# Nanobody mutations against the J domain of C63.03

The target is the J domain of the uncharacterized J domain-containing protein C63.03 from *Schizosaccharomyces pombe*.

Target sequence: ELYLALGLPKDATSDQIKESYYRLSRLFHPDRHTADQKAAAEEKFQIIQHAYEVLSDPSKKEIYDNFG

Starting nanobody, numbered sequentially: QVQLVESGGGSVQAGGSLRLSCAASGNISRIENMGWFRQAPGKEREGVAALITFVSFTYYADSVKGRFTVSLDNAKNTVYLQMNSLKPEDTALYYCAADESDDINEFFQGGTGSYWGQGTQVTVSA

Backbone model:
């Protein structure tokens, strides 16, 4: 669930989506993690980027909110 | 301020299980990391397991991976540590900790928690 990936409720505003994306992108950037957690951080980073790609685009967000 | 209250420690035979609880209260809205640390006699305190409170992501020490699980019940503001397949080497004083930082790696590896519980003893007999 994309809102859950960004730590947000389903009624999050576009400003909240943007703020969460930037915060989480810094948090999970691979350079901020040791080698034993770097792979897990990178995987999370990709999930967060995908969630933002969908939720930050009005057309994609509308499709997601209506159809999943 | 934030208060952390731990419970669930005790004595158990090797191979057994225990579940630790840490209830958080006070001004907890800014808490972003929570986790468990432990200190055995004569050793430095070490991170055991930690999580981010607002997104699904966890850290574990290599020595506990596959045996311990950290989880958060947001409704109760309580973090748990389920400890399975316990070994004598797990014997230690276990602390709950929390902070407001956006750096779980520093929290876990550096032990930089702003708030700490009193500790609960876990003793594992051979």
């Amino acid at each position: 669930e994309l809102y859950l990936a960004l730590g947000l409720p389903k009624d999050a505003t576009s400003d909240q989506i943007k703020e969460s994306y930037y915060r989480l992108s810094r948090l999970f950037h691979p350079d901020r993690h040791t080698a034993d957690q770097k792979a897990a951080a990178e995987e999370k980073f990709q999930i967060i980027q995908h969630a933002y790609e969908v939720l930050s685009d009005p057309s994609k967000k509308e499709i997601y909110d209506n159809f999943g | 301020q934030v208060q952390l209250v731990e419970s669930g420690g005790g004595s158990v035979q090797a191979g057994g299980s225990l579940r630790l609880s840490c209830a958080a209260s006070g001004n907890i809205s800014r808490i972003e990391n929570m986790g468990w640390f432990r200190q055995a006699p004569g050793k430095e305190r070490e991170g055991v397991a930690a999580l981010i409170t607002f997104v699904s992501f966890t850290y574990y020490a290599d020595s506990v991976k596959g045996r311990f699980t950290v989880s958060l019940d947001n409704a109760k503001n309580t973090v748990y540590l389920q400890m399975n397949s316990l070994k004598p080497e797990d014997t230690a004083l276990y602390y709950c900790a929390a902070d407001e930082s956006d750096d779980i790696n520093e929290f876990f590896q550096g032990g930089t928690g702003s708030y700490w519980g009193q500790g609960t003893q876990v003793t594992v007999s051979a």

All structures and outcomes are computational predictions, and none has been measured.

## Trial 1: F57S

Binder Phe57, in CDR2, lies against target Phe28, Ala40, Ala41 and Lys44. With serine there, the design ranks worse than its parent, the best design so far. No reliable binding pose emerges, probably because a small polar group cannot cover this largely nonpolar patch.

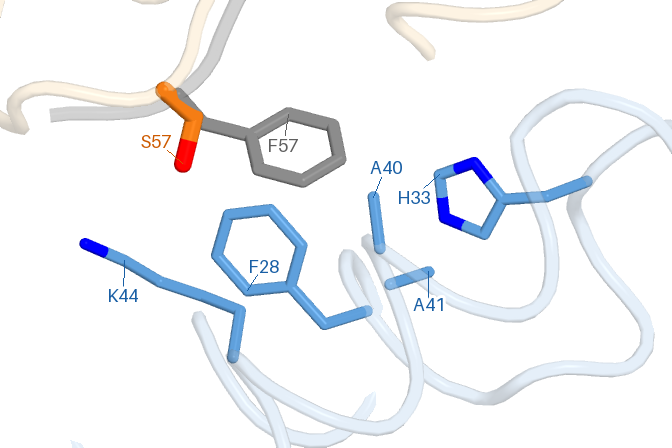
F57S overlaid on the parent's pose, with the old side chain gray, the new one orange, and target Phe28, His33, Ala40, Ala41 and Lys44 blue. Here and below, any dashes link polar atoms that lie close in one sampled model; only those that persist from model to model count as bonds in the text.

## Trial 2: Y59W

Tyr59 in CDR2 hydrogen-bonds to target His33 and touches Gln37. Tryptophan ranks worse. Its placement is uncertain, but the lost hydroxyl or larger ring may be responsible.

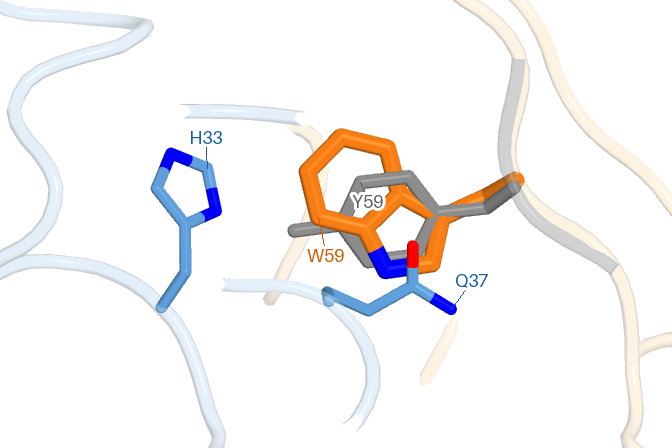
Y59W beside target His33 and Gln37.

## Trial 3: F54Y and F57Y

Both CDR2 rings gain a hydroxyl: Phe54, against target Arg23 and Leu24, and Phe57, on the target's Phe28 patch. The pair ranks worse. The complex is poorly defined, and either site may resist a polar group.

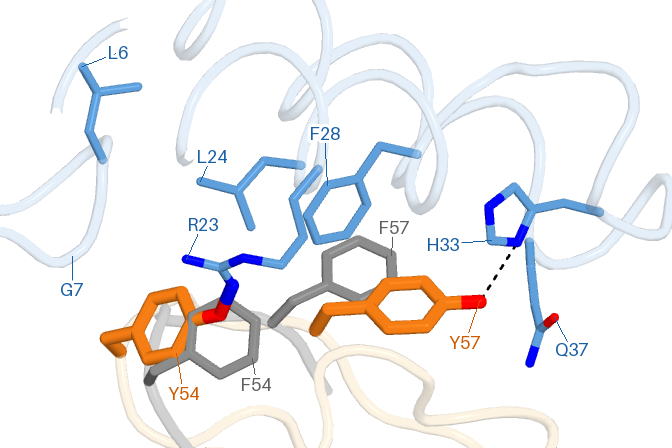
F54Y and F57Y near target Arg23, Leu24, Phe28 and His33.

## Trial 4: F54H and F57V

The same binder phenylalanines, beside target Leu24 and Phe28, become histidine and valine. This variant ranks worse and has no dependable pose. Reduced hydrophobic coverage at either position is a plausible cause.

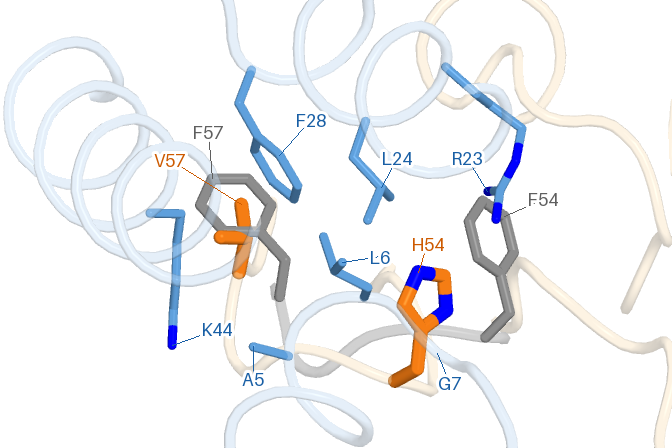
F54H and F57V near target Arg23, Leu24, Phe28 and Lys44.

## Trial 5: F54Y and D103I

Binder Phe54 touches target Arg23 and Leu24, while Asp103 in CDR3 forms a salt bridge with target Arg32. Tyrosine and isoleucine in their places rank worse. With the new contacts unresolved, the added hydroxyl and the nonpolar replacement of a charge both remain suspects.

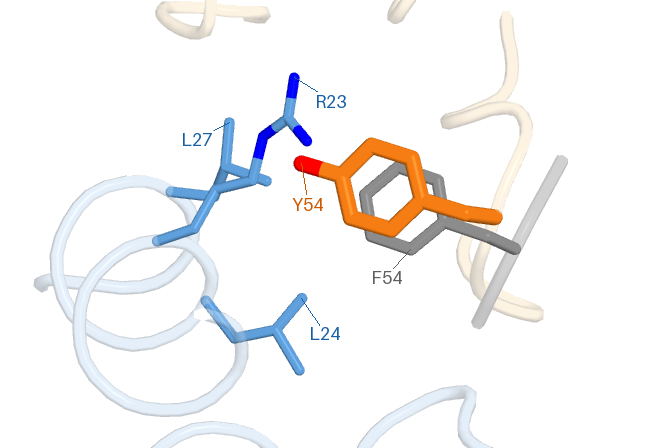
F54Y beside target Arg23, Leu24 and Leu27.

## Trial 6: D102G and D103N

Asp102 and Asp103 in CDR3 pair with target Arg26 and Arg32, respectively. Neutralizing both gives a design that ranks worse and cannot be placed reliably. It may shed too much charge for this basic surface, or glycine may loosen the loop.

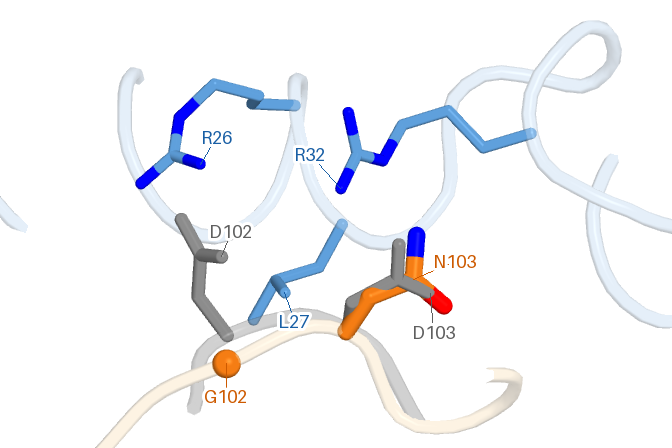
D102G and D103N near target Arg26, Leu27 and Arg32.

## Trial 7: D103V and N105S

Binder Asp103 pairs with target Arg32, while binder Asn105 touches that arginine and hydrogen-bonds to its backbone. The double mutation ranks worse, with an uncertain pose. Valine, like isoleucine, may suit position 103 poorly, though neither is tested alone.

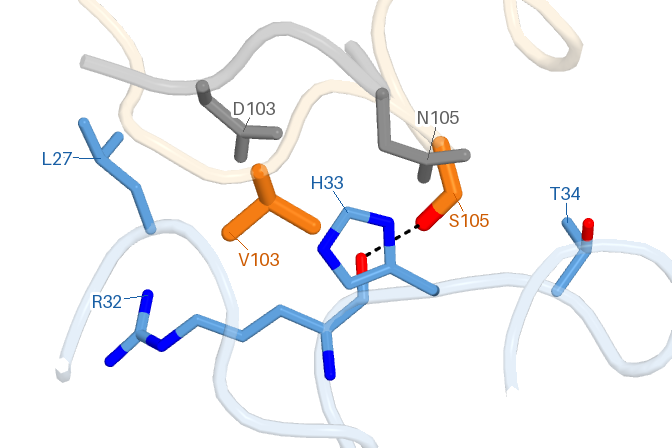
D103V and N105S near target Arg32, His33 and Thr34.

## Trial 8: E32D and N33S

In CDR1, Glu32 forms a salt bridge with target Arg23, and Asn33 has no consistent contact. The variant ranks better and becomes the parent.

Binder Asp32 keeps the bridge, and Ser33 still lacks a steady partner. Binder Asp102 gains a bridge to target Arg23, while binder Ile52 leaves target Phe28. Improved charge pairing may explain the gain, which cannot be assigned to either mutation.

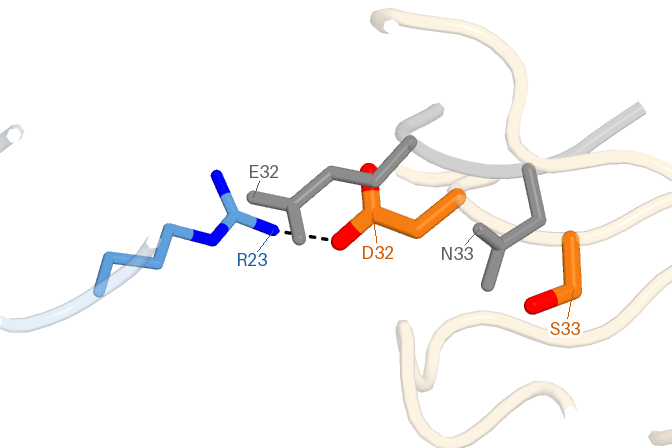
E32D and N33S with target Arg23.

## Trial 9: F54L and D103N

In this parent, binder Phe54 touches target Arg23 and Leu27, and binder Asp103 still pairs with target Arg32. Leucine and asparagine together rank better and are carried forward.

Leu54 rests against target Gly7 and Leu24, and Asn103 touches target Arg32 without a salt bridge. Binder Asp32, Ile52 and Val55 gain contacts with target Leu27, Phe28 and Lys44, respectively, although Asp102 loses its bridge to target Arg23. Broader packing may outweigh the lost charge pairs.

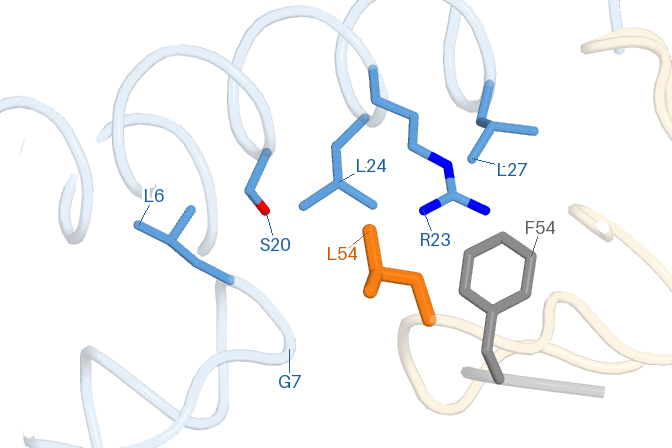
F54L among target Gly7, Arg23, Leu24 and Leu27.

## Trial 10: N105G

Binder Asn105 touches target Arg32 and His33 and shares a backbone hydrogen bond with that arginine. With glycine, the design ranks far better and becomes the parent.

The backbone bond survives. Binder Tyr59 now touches target Thr34 and bonds to its backbone, and binder Leu54 reaches target Arg23. Binder Ile52 and Tyr59 lose packing against target Leu27 and His33, respectively, and Asp102 loses its bridge to target Arg26. Removing the side chain probably lets the neighboring loops settle more favorably around target Thr34.

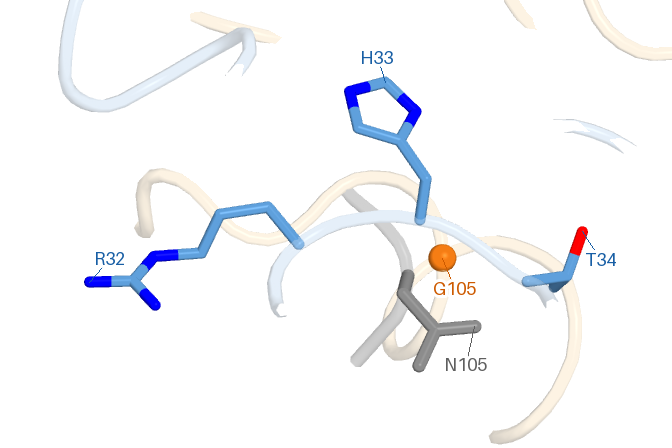
N105G beside target Arg32, His33 and Thr34.

## Trial 11: I31E and T53D

Ile31 in CDR1 and Thr53 in CDR2 only graze target Arg23. The doubly acidic variant ranks far worse and yields no trustworthy pose. The slight original contacts do not explain so large a drop.

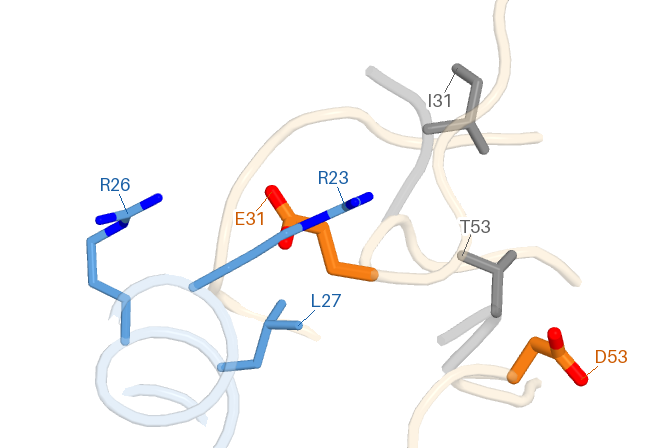
I31E and T53D overlaid on the parent's pose, near target Arg23, Arg26 and Leu27.

## Trial 12: D102Y

Binder Asp102 now touches target Arg26 and Arg32, forming a salt bridge with the latter. Tyrosine ranks about the same and is not kept.

It hydrogen-bonds to target Arg23 and lies against Arg23, Arg26 and Leu27, and binder Ile52 regains that leucine. These gains may offset the loss of binder Asp32's salt bridge and binder Ile104's backbone bond to target Arg32.

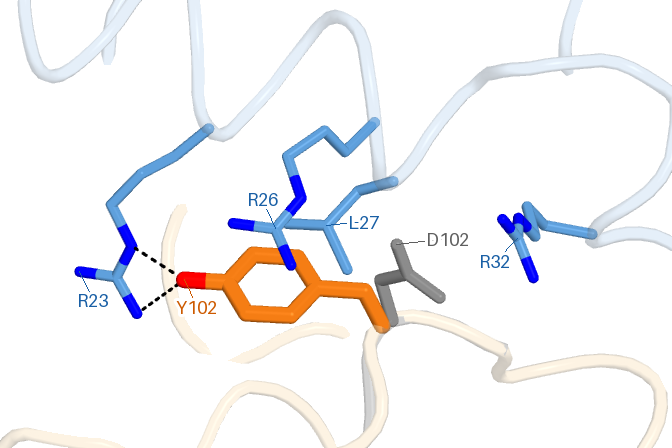
D102Y among target Arg23, Arg26, Leu27 and Arg32.

## Trial 13: I104T and Q109M

In CDR3, Ile104 bonds backbone to backbone with target Arg32, and Gln109 touches target Thr34. The mutated pair ranks far worse.

Met109 keeps its contact, but Thr104 only brushes the arginine. Binder Tyr59 loses its bond to target Thr34, and binder Asp62 approaches the like-charged target Asp36. These changes suggest a shifted interface, which either mutation could cause.

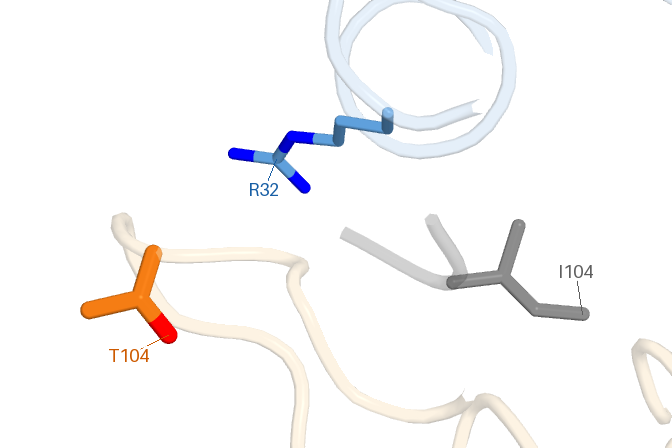
I104T beside target Arg32, with the parent overlaid on the new pose.

## Trial 14: D32R

Binder Asp32 pairs with target Arg23 and touches Leu27. Reversing its charge makes the design rank far worse. No clear pose remains, consistent with repulsion between the arginines.

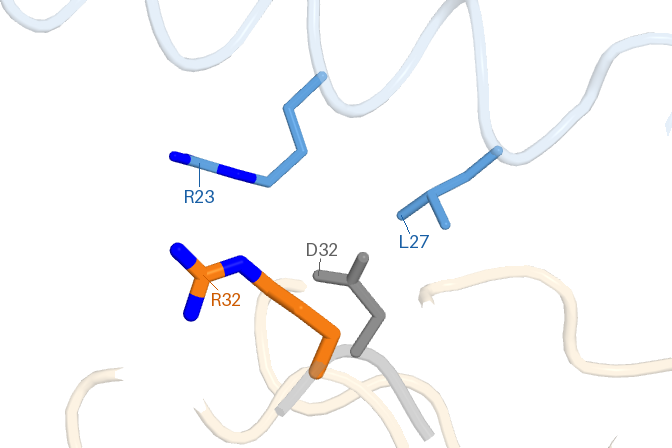
D32R near target Arg23 and Leu27.

## Trial 15: F57Y and N103G

Binder Phe57 covers the target's Phe28 patch, including His33, and binder Asn103 touches target Arg32. The variant ranks far worse, and its contacts cannot be established. A poorly accommodated hydroxyl would fit trial 3, but glycine may also contribute.

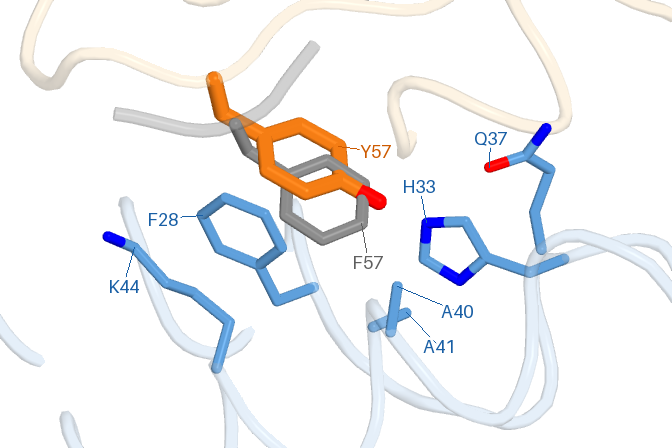
F57Y among target Phe28, His33, Ala40, Ala41 and Lys44.

## Trial 16: D102E and I104K

Binder Asp102 and Ile104 hold target Arg32 through a salt bridge and a backbone bond. Glutamate and lysine rank far worse, leaving the pose undetermined. Nearby target arginines may repel the lysine, or the longer acid may fit poorly.

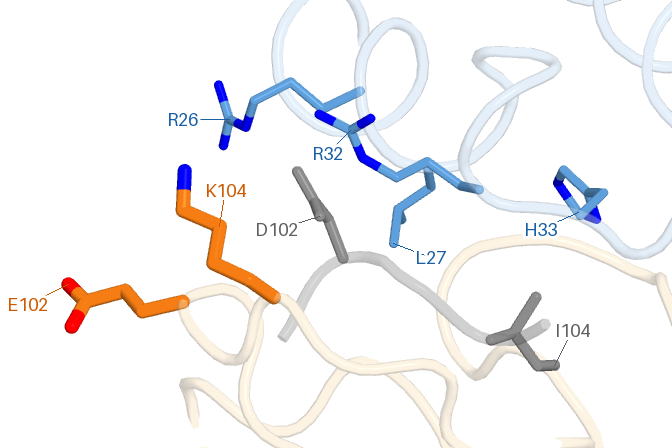
D102E and I104K overlaid on the parent's pose, near target Arg26 and Arg32.

## Trial 17: Y59L

Binder Tyr59 hydrogen-bonds to target His33 and the Thr34 backbone, and touches Thr34 and Gln37. Leucine ranks far worse.

It retains only the Gln37 contact. Binder Thr58 loses its backbone bond to that glutamine, although Asp102 regains its bridge to target Arg26. Together with Y59W, this suggests that the site favors tyrosine's shape and hydroxyl.

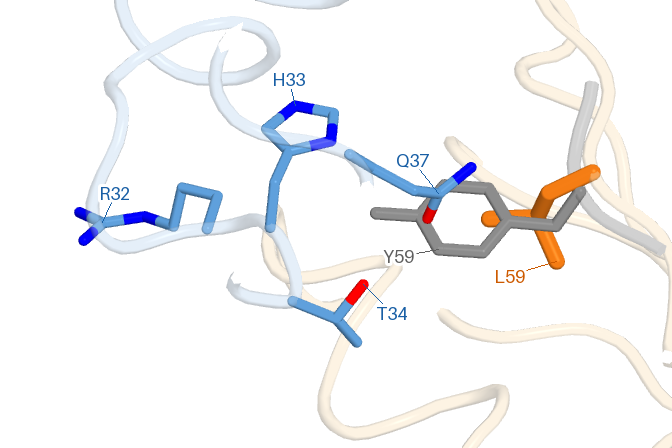
Y59L near target His33, Thr34 and Gln37.

## Trial 18: S29T and T58S

Ser29 in CDR1 skims target Arg23, and Thr58 in CDR2 bonds through its backbone to target Gln37. The ranking is essentially unchanged, so the parent stays. Both contacts persist, probably because neither depends much on the side chain.

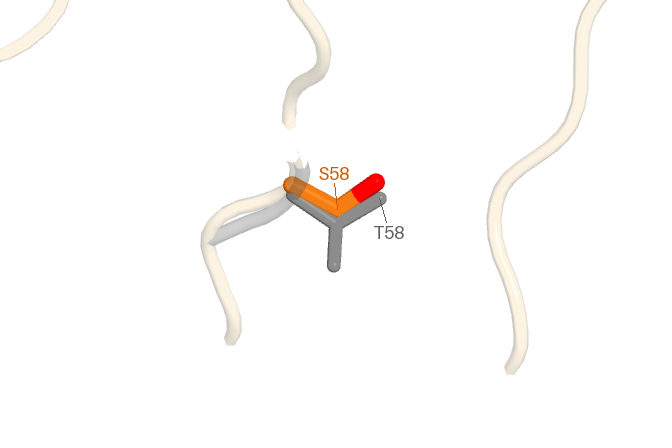
T58S, with no target residue close enough to be drawn.

## The design with E32D, N33S, F54L, D103N and N105G

The best design comes from trial 10. It ranks far better than the start and has a confidently predicted interface.

Final sequence: QVQLVESGGGSVQAGGSLRLSCAASGNISRIDSMGWFRQAPGKEREGVAALITLVSFTYYADSVKGRFTVSLDNAKNTVYLQMNSLKPEDTALYYCAADESDNIGEFFQGGTGSYWGQGTQVTVSA

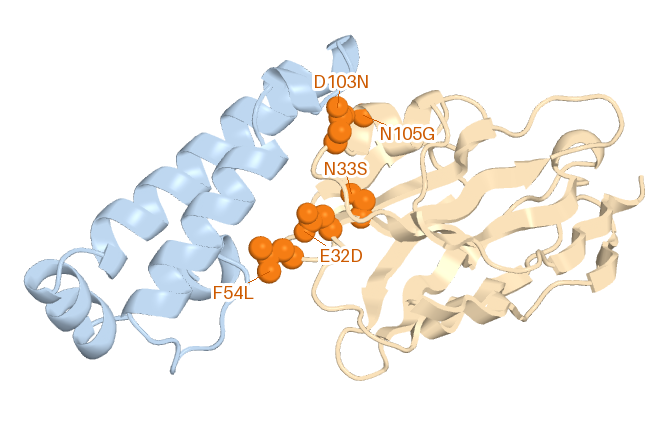
The final complex, with the target pale blue, the binder pale orange and the mutated side chains as orange spheres.

The predictions favor a hydrophobic CDR2 face, with binder Ile52, Leu54, Val55 and Phe57 covering the surface around target Leu24 and Phe28. Phenylalanine is preferred at binder position 57, and tyrosine at 59, where it bonds to target His33 and Thr34. The backbones of binder Ser56 and Thr58 add bonds to target Lys44 and Gln37.

They also favor an acid at binder position 32, facing target Arg23, and a CDR3 that holds target Arg32 through the backbones of Ile104 and a compact Gly105. Some salt bridges appear dispensable, since position 102 tolerates tyrosine and the best design has a neutral Asn103.

The changes to avoid, on these predictions, are replacing Phe57 or Tyr59 and putting a positive charge at binder position 32. Paired mutations argue more tentatively against polar rings at 54, branched nonpolar residues at 103, polar or charged residues at 104, and acids at 31 and 53.